Reading a Minibinder Against a Cupin Domain, One Substitution at a Time

The target is a bacterial cupin domain-containing protein, a member of a family built around a small beta barrel. Its sequence may be one domain of a longer chain. Everything said here about structure and binding comes from computer prediction, and nothing has been measured at the bench.

Target sequence: MEKGKYGHLIVTELKAPQFSDEYYRAYSRWAKRILWMDGNVVPGAFQMNCSWYLRPNEPHFTEAHTHNSDEIIGFFGSDPDNPYELYGEVEFWIDDEKHTITKSCLIFIPRGLRHCPLIIRRVERPIFHFNVVNESQYVAIK

The binder is a 66-residue minibinder with three helices and a loop at its C-terminal end.

Starting design: SEIIYLMDIVIVHFEFGSTQPKLQKSKANYLVEKLKNSKDKEIKRLVKKLKRLLKEGIKDGYRFGV

Here is the predicted structure of the unmutated complex.
Amino acid sequence: MEKGKYGHLIVTELKAPQFSDEYYRAYSRWAKRILWMDGNVVPGAFQMNCSWYLRPNEPHFTEAHTHNSDEIIGFFGSDPDNPYELYGEVEFWIDDEKHTITKSCLIFIPRGLRHCPLIIRRVERPIFHFNVVNESQYVAIK
Amino acid sequence: SEIIYLMDIVIVHFEFGSTQPKLQKSKANYLVEKLKNSKDKEIKRLVKKLKRLLKEGIKDGYRFGV
Repeated sequence: MEKGKYGHLIVTELKAPQFSDEYYRAYSRWAKRILWMDGNVVPGAFQMNCSWYLRPNEPHFTEAHTHNSDEIIGFFGSDPDNPYELYGEVEFWIDDEKHTITKSCLIFIPRGLRHCPLIIRRVERPIFHFNVVNESQYVAIK
Repeated sequence: SEIIYLMDIVIVHFEFGSTQPKLQKSKANYLVEKLKNSKDKEIKRLVKKLKRLLKEGIKDGYRFGV
């Protein structure tokens, strides 16, 4: 834990899981969640989730949904000499459009726009993933 | 193991909602019937949980993923 007047603003460990043991066992098969920020972790913060994607995830984990908040999603490769290469393949749906992503990217999902499933087809090197919603908590709507 | 992953995924879709609830119910019933006589302690636990979730139904909730 960071010290000082503002140490509580610095989060260096994953805060309490929000889901069942089966959720985290299934998730850990293909990914490692590192950090989670939201208004419950630090009052006033908006949400950000950070994970390493390590293996394919079939059948997929995340179903299609919407949010009442805007979202930014990131997928980034882990080779600084080739920063735009994922060395992997992420299938990501925006509404009814299938996108095959092999490059480092940021994706803006405006509120109300249906997105996912997200399917990890291939991982040759770890892929850093994050999502940010501009609200204090992540809420997905079917 | 692959079978435990499949069971975990079905459980996740029951707990956090699914765009295909009939498919998830069908998968859950199949897994329960296929594995009802398993000697594996964890599989027995998951079968019991799937039976409970089948009675409760698929929940409204939020999803992770992106």

Helix 1 of the binder does most of the touching. Its Tyr5, Leu6 and Ile9 rest on target Pro59, and Ile9 also meets target Phe61. Asp8 forms a salt bridge with target Arg25, Ile11 lies against target Glu22, and Phe16 meets target Phe19 and Tyr23. Helix 3 adds charged partners: Glu42 pairs with target Arg25, while Arg45 and Lys49 pair with target Glu22. Near the end of the chain, Tyr62 covers target Val139 and Ala140, and Phe64 touches target Tyr23. Each variant below changes the running best, which at first is this design.

Problem: Proline takes the place of Ile9, in helix 1, where the isoleucine fills a greasy spot beside target Pro59 and Phe61. Can the helix accept it?

Solution: Predicted affinity falls sharply, and the running best stays as it is. The model finds no placement of this variant it can trust, so there are no new contacts to read. Proline tends to break helices, which probably disturbs more than this one contact.

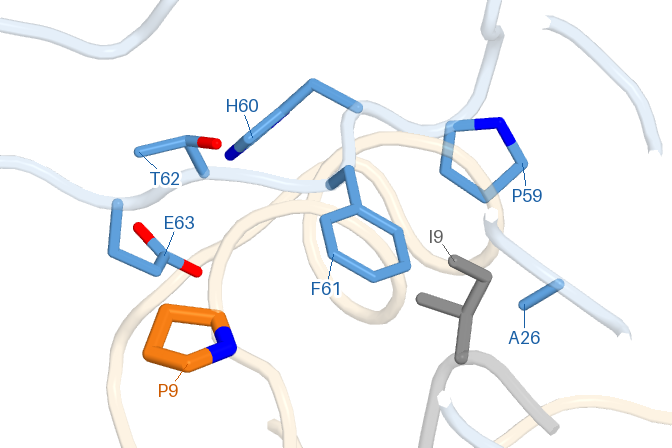
Proline in place of Ile9, laid onto the earlier design's pose, with the old side chain gray, the new one orange and target residues including Pro59 and Phe61 blue. The close-ups each come from a single predicted structure, whose polar contacts are dashed; the text follows the consensus of the predictions, so the two can differ.

Problem: Three substitutions arrive together. Aspartate replaces Ser18, a loop residue lightly touching target Glu63 and Lys142; tyrosine replaces Leu46, which rests on target Glu22 from helix 3; and tyrosine replaces Phe64, which sits on target Tyr23. What does the added polarity do?

Solution: The trio is computed to be unfavorable, and the running best is kept. Tyr46 gains a hydrogen bond to target Arg25 and Tyr64 moves against target Tyr138 and Ala140, but Thr19 loses its hydrogen bond to target Glu63 and Arg45 its salt bridge with target Glu22. Asp18 now faces Glu63, and two negative charges probably repel, though the trio can't be untangled.

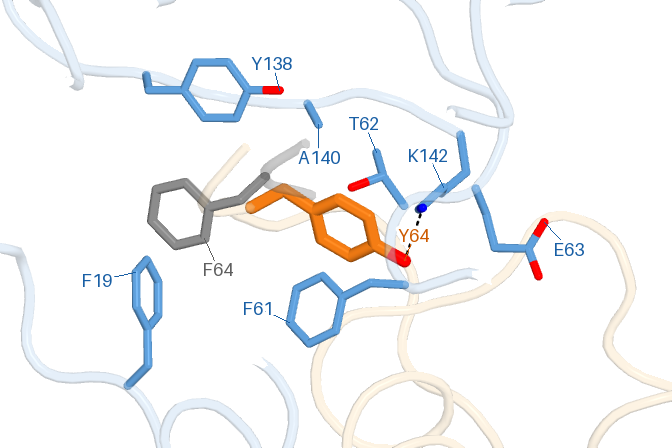
Tyrosine in place of Phe64, near target Phe19, Tyr138 and Ala140.

Problem: Isoleucine replaces Asp8, losing the acid that pairs with target Arg25. Lysine replaces Gln24, a helix 2 residue close to target Glu63, and aspartate replaces Tyr62, which covers target Val139 and Ala140. Does the interface survive?

Solution: Predicted affinity falls a long way, so this variant is dropped. No reliable pose remains to show new contacts. Losing a charge partner and an aromatic ring together may be part of the cause, but no single substitution can be blamed.

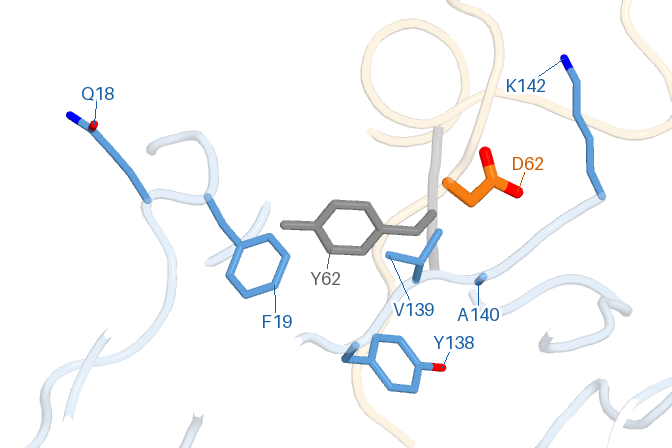
Aspartate in place of Tyr62, near target Val139, Ala140 and Lys142.

Problem: Lysine replaces Ser1, whose backbone hydrogen-bonds to target Arg29; asparagine replaces Ser18, beside target Glu63 and Lys142; and isoleucine replaces Leu46, which rests on target Glu22. Are these mild swaps neutral?

Solution: Not by this prediction: the variant is computed to be unfavorable, and the running best does not change. Lys1 keeps the backbone hydrogen bond, Asn18 only grazes Lys142, and Ile46 merely brushes Arg25. The lost contact with Glu22 may contribute, since isoleucine is shaped differently from leucine, but the three changes come as a set.

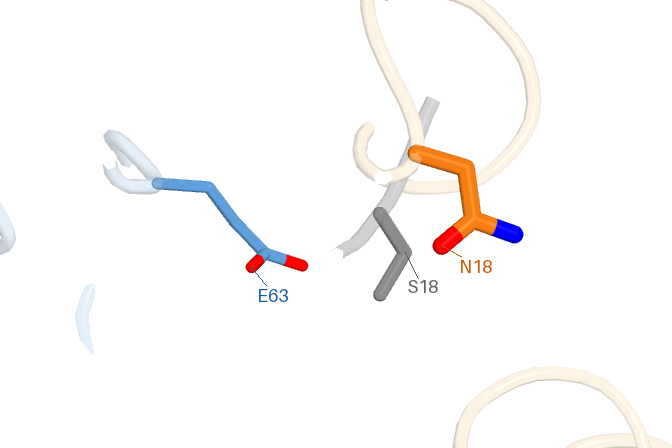
Asparagine in place of Ser18, beside target Glu63.

Problem: Proline replaces Phe16, near the end of helix 1, where the ring lies against target Phe19 and Tyr23. Is this position more forgiving than the middle of the helix?

Solution: Predicted affinity drops steeply, and the running best holds its place. Again the model offers no dependable pose. Proline removes an aromatic ring and also strains a helix, and the latter is the likelier culprit.

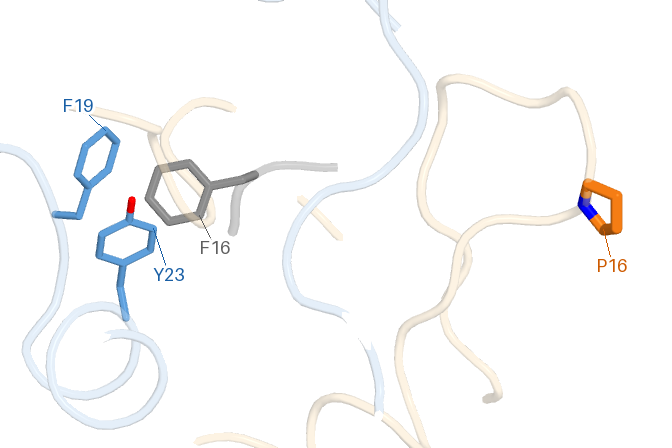
Proline in place of Phe16, laid onto the earlier design's pose, near target Phe19 and Tyr23.

Problem: Now proline replaces Ile11, in helix 1, whose side chain lies along target Glu22. How much depends on this residue?

Solution: The substitution is computed to be strongly unfavorable and is not carried forward. With no credible pose, its contacts stay unknown. A disrupted helix is the simplest explanation, so the result says little about the isoleucine side chain itself.

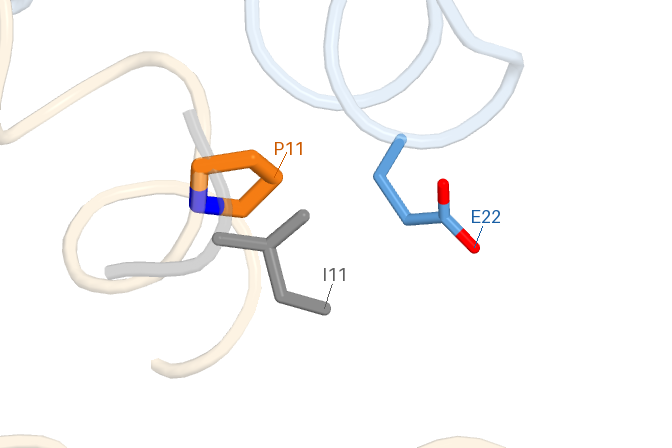
Proline in place of Ile11, laid onto the earlier design's pose, near target Glu22.

Problem: Tryptophan replaces Ser1, which offers a backbone hydrogen bond to target Arg29. Alanine replaces Ile9, shrinking the side chain on target Pro59 and Phe61, and aspartate replaces Ser18 near target Glu63. Does the new ring at the start of the chain make up for the smaller one?

Solution: Predicted affinity falls, and the running best remains. Trp1 adds nothing beyond the old backbone hydrogen bond, while Ala9 has no steady partner on the target. His13 and Thr19 both lose hydrogen bonds to Glu63. Alanine is probably too small to fill the space, and Asp18 again sets like charges together, but their shares can't be separated.

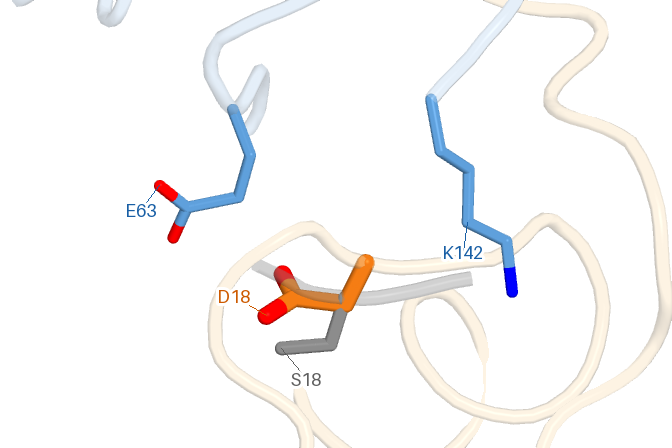
Aspartate in place of Ser18, near target Glu63 and Lys142.

Problem: Alanine replaces Phe16, which lies against target Phe19 and Tyr23. Threonine replaces Arg63, a loop residue only lightly touching target Tyr138 and Ala140, and glutamate replaces Phe64, which sits on target Tyr23. What happens when two aromatic rings go?

Solution: Predicted affinity stays about level, so the running best is retained. Ala16 and Glu64 make only slight contacts. The backbone of Gly17 gains a hydrogen bond to target Lys142, whereas Asp60 loses its salt bridge with that lysine. Perhaps these gains and losses offset one another; in this combination, at least, neither ring looks essential.

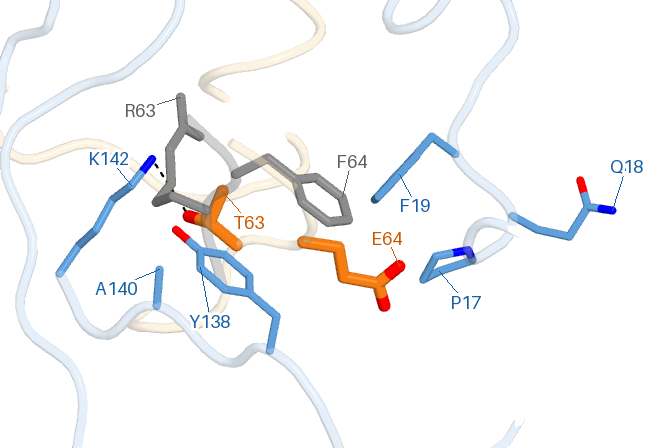
Glutamate in place of Phe64 and threonine in place of Arg63, with the old binder laid onto the new pose, near target Phe19, Tyr138 and Ala140.

Problem: Glutamate replaces Ile9, on target Pro59 and Phe61. In helix 3, asparagine replaces Arg45 and arginine replaces Lys49, both of which form salt bridges with target Glu22. Can charge be rearranged this way?

Solution: The variant is computed to be far less favorable, and the running best is untouched. No trustworthy pose comes back. A likely contributor is the negative charge placed in a greasy spot, though the helix 3 changes could matter too.

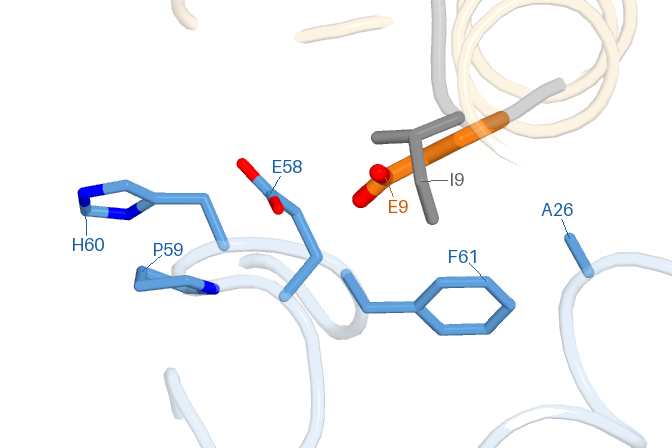
Glutamate in place of Ile9, near target Pro59 and Phe61.

Problem: Phenylalanine replaces Leu31, in helix 2, a residue with no steady contact with the target. Can a position away from the interface matter?

Solution: Predicted affinity rises sharply, and this variant becomes the running best. Phe31 itself still touches nothing on the target. Elsewhere, His13 now meets target Phe61 and Thr19 settles against target Glu63, while Ser1 loses its hydrogen bond to Arg29 and Asp60 its salt bridge with Lys142. These shifts don't explain so large a gain; the larger ring may help the binder hold its own shape, but that is a guess.

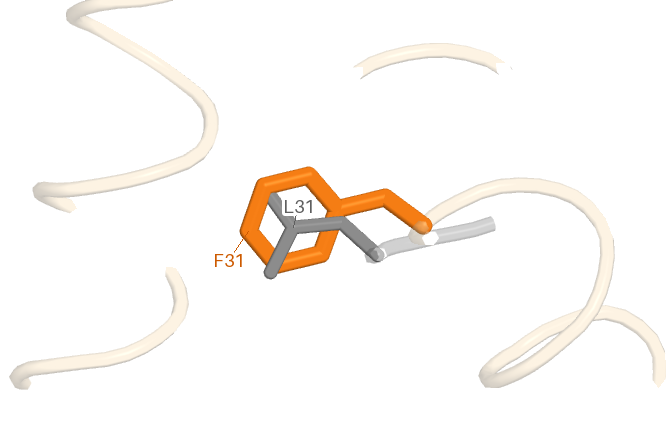
Phenylalanine in place of Leu31, with no target residue close enough to be drawn.

Problem: With Phe31 in place, glutamate replaces Asp8, which touches target Glu22 and forms a salt bridge with target Arg25. The charge is the same and the side chain slightly longer. Is that a safe exchange?

Solution: Predicted affinity falls sharply, leaving the running best in place. Glu8 still lies against Glu22, but the salt bridge with Arg25 is gone. Tyr5 picks up target Trp30, while Ile4 loses Arg25 and His13 loses Phe61. The extra length probably spoils the charge pairing.

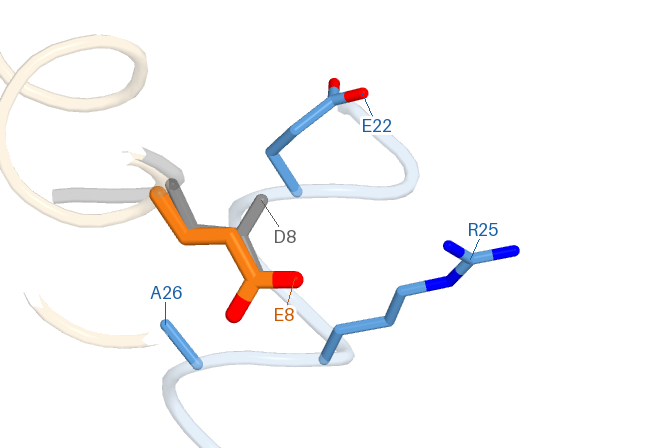
Glutamate in place of Asp8, near target Glu22 and Arg25.

Problem: Leucine replaces Ile9, on target Pro59 and Phe61; glycine replaces Leu46, on target Glu22; and methionine replaces Phe64. In the running best, that phenylalanine meets target Phe19 and Tyr23, and its backbone hydrogen-bonds to target Tyr138. Will greasy replacements do?

Solution: This set is computed to be strongly unfavorable and is discarded. Leu9 keeps Phe61 but not Pro59, Gly46 reaches nothing steady, and Met64 shifts to target Lys142. Thr19 also loses its side chain's contacts with target Glu63. Glycine has no side chain to cover Glu22, which may be one cause among several.

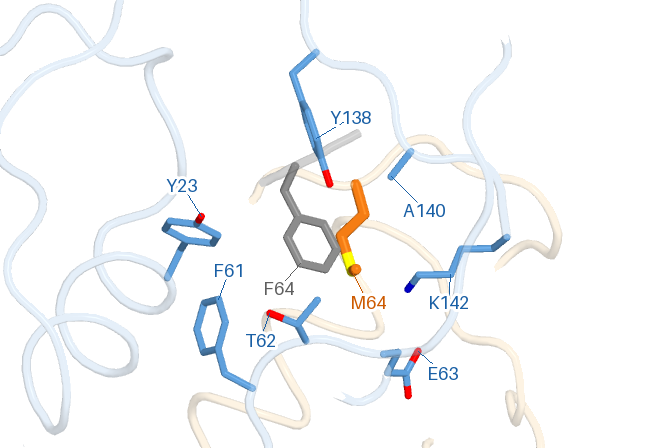
Methionine in place of Phe64, near target Tyr23, Tyr138 and Lys142.

Problem: Three helix 1 residues change. Asparagine replaces Ile11, which lies on target Glu22, and also His13, which touches target Phe61 and Glu63; serine replaces Glu15, which hydrogen-bonds to target Ser20 but sits near the like charge of Glu22. Does a more neutral, polar face help?

Solution: Predicted affinity falls a great deal, and the running best stands. The model can't settle on a pose. Swapping greasy Ile11 for a polar residue may hurt, but the trio doesn't show which loss counts most.

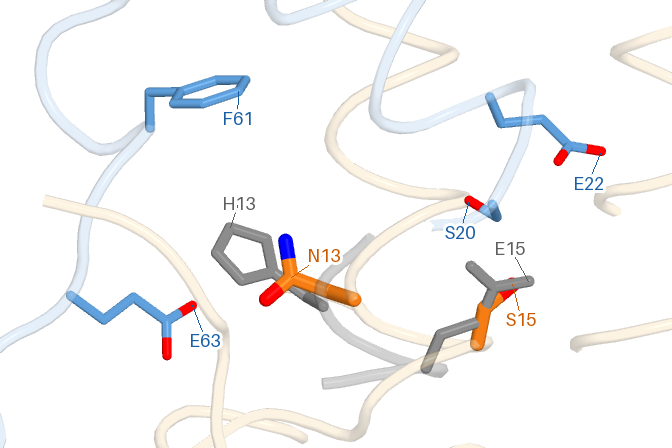
Serine in place of Glu15 and asparagine in place of His13, near target Ser20, Phe61 and Glu63.

Problem: Glycine alone replaces Phe64, whose ring meets target Phe19 and Tyr23 and whose backbone hydrogen-bonds to target Tyr138. How much is the ring worth?

Solution: The substitution is computed to be unfavorable, though not drastically so, and the running best is kept. Gly64 retains the backbone hydrogen bond, and Tyr62 gains one between its backbone and that of target Ala140. His13 and Thr19 lose their packing against target Phe61 and Glu63. The missing aromatic surface is a reasonable explanation.

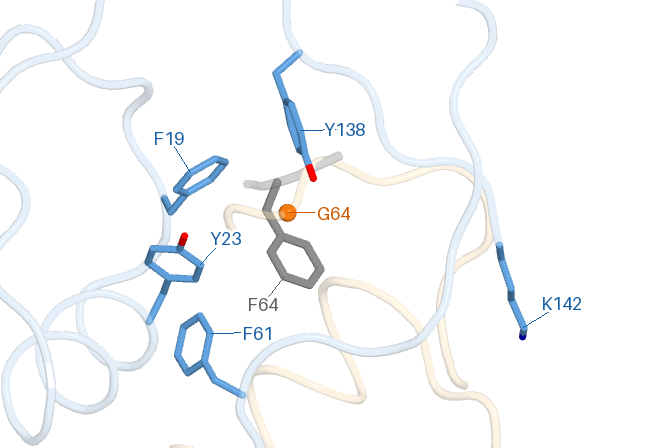
Glycine in place of Phe64, near target Phe19, Tyr23 and Tyr138.

Problem: Histidine replaces Ser18, a small loop residue that hydrogen-bonds to target Glu63 in the running best. Can a larger polar side chain do the same job?

Solution: Predicted affinity falls sharply, so the serine stays. His18 finds no steady partner. Gln24 takes up a hydrogen bond to Glu63 and His13 turns to target His60, but Tyr5 loses its packing against target Pro59 and Thr19 its backbone hydrogen bond to Glu63. Histidine is probably too bulky for this spot.

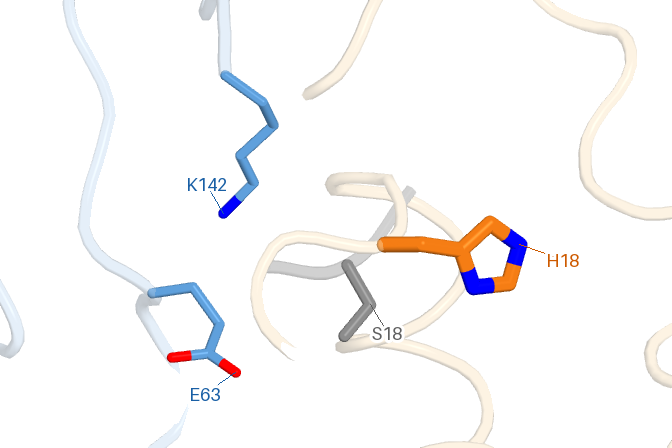
Histidine in place of Ser18, near target Glu63 and Lys142.

Problem: Valine replaces Thr19, the loop residue that touches target Glu63 and hydrogen-bonds to it through both backbone and side chain. The two residues are similar in size, so what does the hydroxyl contribute?

Solution: A good deal, it seems: predicted affinity drops steeply, and the running best is unchanged. Val19 keeps only the backbone hydrogen bond, and His13 loses target Phe61. Valine's side chain cannot hydrogen-bond, which fits the loss.

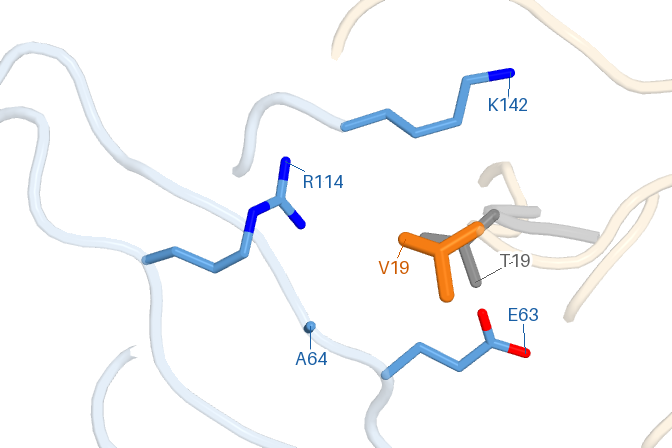
Valine in place of Thr19, near target Glu63, Ala64 and Lys142.

Problem: Tyrosine replaces Gly65, in the closing loop, where the glycine only lightly meets target Phe19, Tyr23, Arg33 and Tyr138. Does a large ring find something to hold?

Solution: It does, yet predicted affinity falls sharply and the variant is set aside. Tyr65 lies against target Pro17, Phe19, Trp36 and Tyr138, its backbone hydrogen-bonds to Tyr23, and the backbone of Val66 hydrogen-bonds to target Asn49. The contacts do not explain the drop.

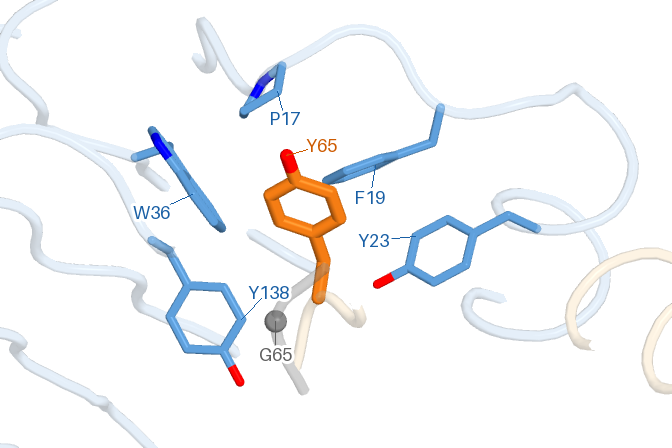
Tyrosine in place of Gly65, near target Phe19, Trp36 and Tyr138.

Problem: Lysine replaces Ile11, on target Glu22. Leucine replaces Gly65, and histidine replaces Val66, which lightly touches target Tyr27, Asn49, His129 and Asn131. Could a lysine opposite Glu22 pay off?

Solution: The combination is computed to be strongly unfavorable, and the running best carries on. Without a dependable pose, nothing shows whether Lys11 reaches Glu22. Added bulk at Gly65 may be part of the trouble, but the changes can't be told apart.

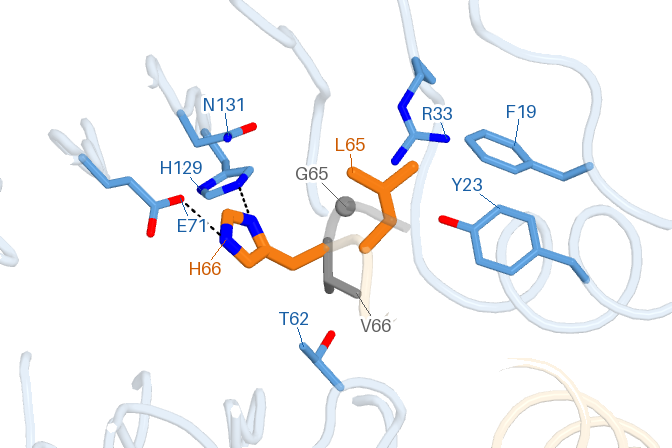
Histidine in place of Val66 and leucine in place of Gly65, near target Tyr23, His129 and Asn131.

Problem: Isoleucine replaces Val12, which touches target Tyr23 and Phe61; glutamine replaces Phe16, on target Phe19 and Tyr23; and asparagine replaces Thr19, with its several contacts to target Glu63. What does this mixture do?

Solution: Predicted affinity rises clearly, and the variant becomes the running best. Ile12 keeps both of its partners, while Gln16 makes only light contacts. Asn19 still touches Glu63 and keeps the backbone hydrogen bond there, and its side chain now hydrogen-bonds to the backbone of target Ala64. That polar contact may help, but the gain belongs to the three together.

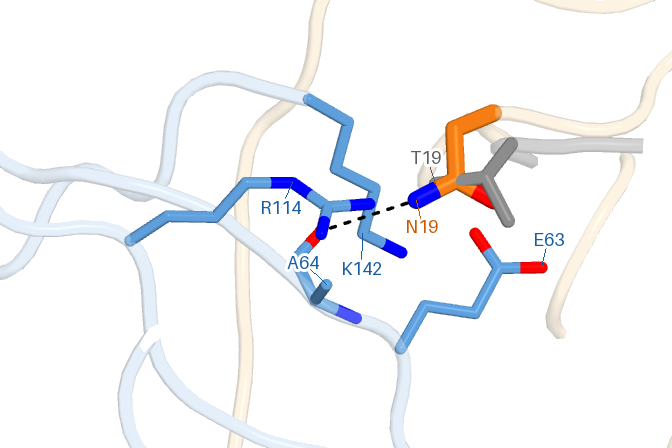
Asparagine in place of Thr19, near target Glu63 and Ala64.

The last running best is the overall best, predicted to bind far more strongly than the starting design. It carries Phe31, Ile12, Gln16 and Asn19.

Final design: SEIIYLMDIVIIHFEQGSNQPKLQKSKANYFVEKLKNSKDKEIKRLVKKLKRLLKEGIKDGYRFGV

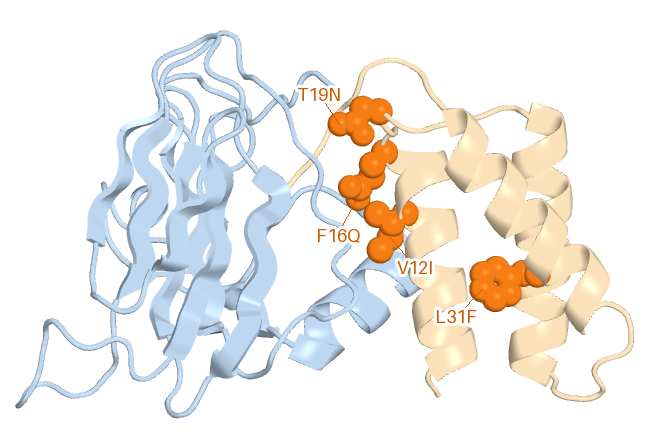
The whole final complex, with the target pale blue, the binder pale orange and the side chains that differ from the start as orange spheres.

What does this target want from a binder? The predictions favor an unbroken helix 1, since proline fails at each of the three positions where it is tried. At position 9 they favor isoleucine, facing Pro59 and Phe61; alanine, glutamate and leucine all appear in weaker variants, though always with other changes. Position 8 wants an aspartate for Arg25, and even glutamate alone is a poor substitute. Position 11 seems to want a greasy residue beside Glu22, but its polar replacements are never tested alone.

Around Glu63, position 18 suits a small serine: histidine fails by itself, and aspartate and asparagine do poorly in company. Position 19 needs a side chain that can hydrogen-bond, as threonine and asparagine can and valine cannot. At position 46, leucine against Glu22 outlasts tyrosine, isoleucine and glycine, again only in mixed variants. The salt bridges from Arg45 and Lys49 to Glu22 are worth keeping, on thinner evidence.

Some positions are looser. Position 16 does not need its ring, provided proline is avoided. An aromatic residue at 64 helps in the running best, though glutamate is tolerated there in one combination. Gly65 is best left small, even when a larger residue appears to gain contacts. Finally, phenylalanine at position 31 is a reminder to look beyond the interface: the largest predicted gain comes from a residue that never touches the target.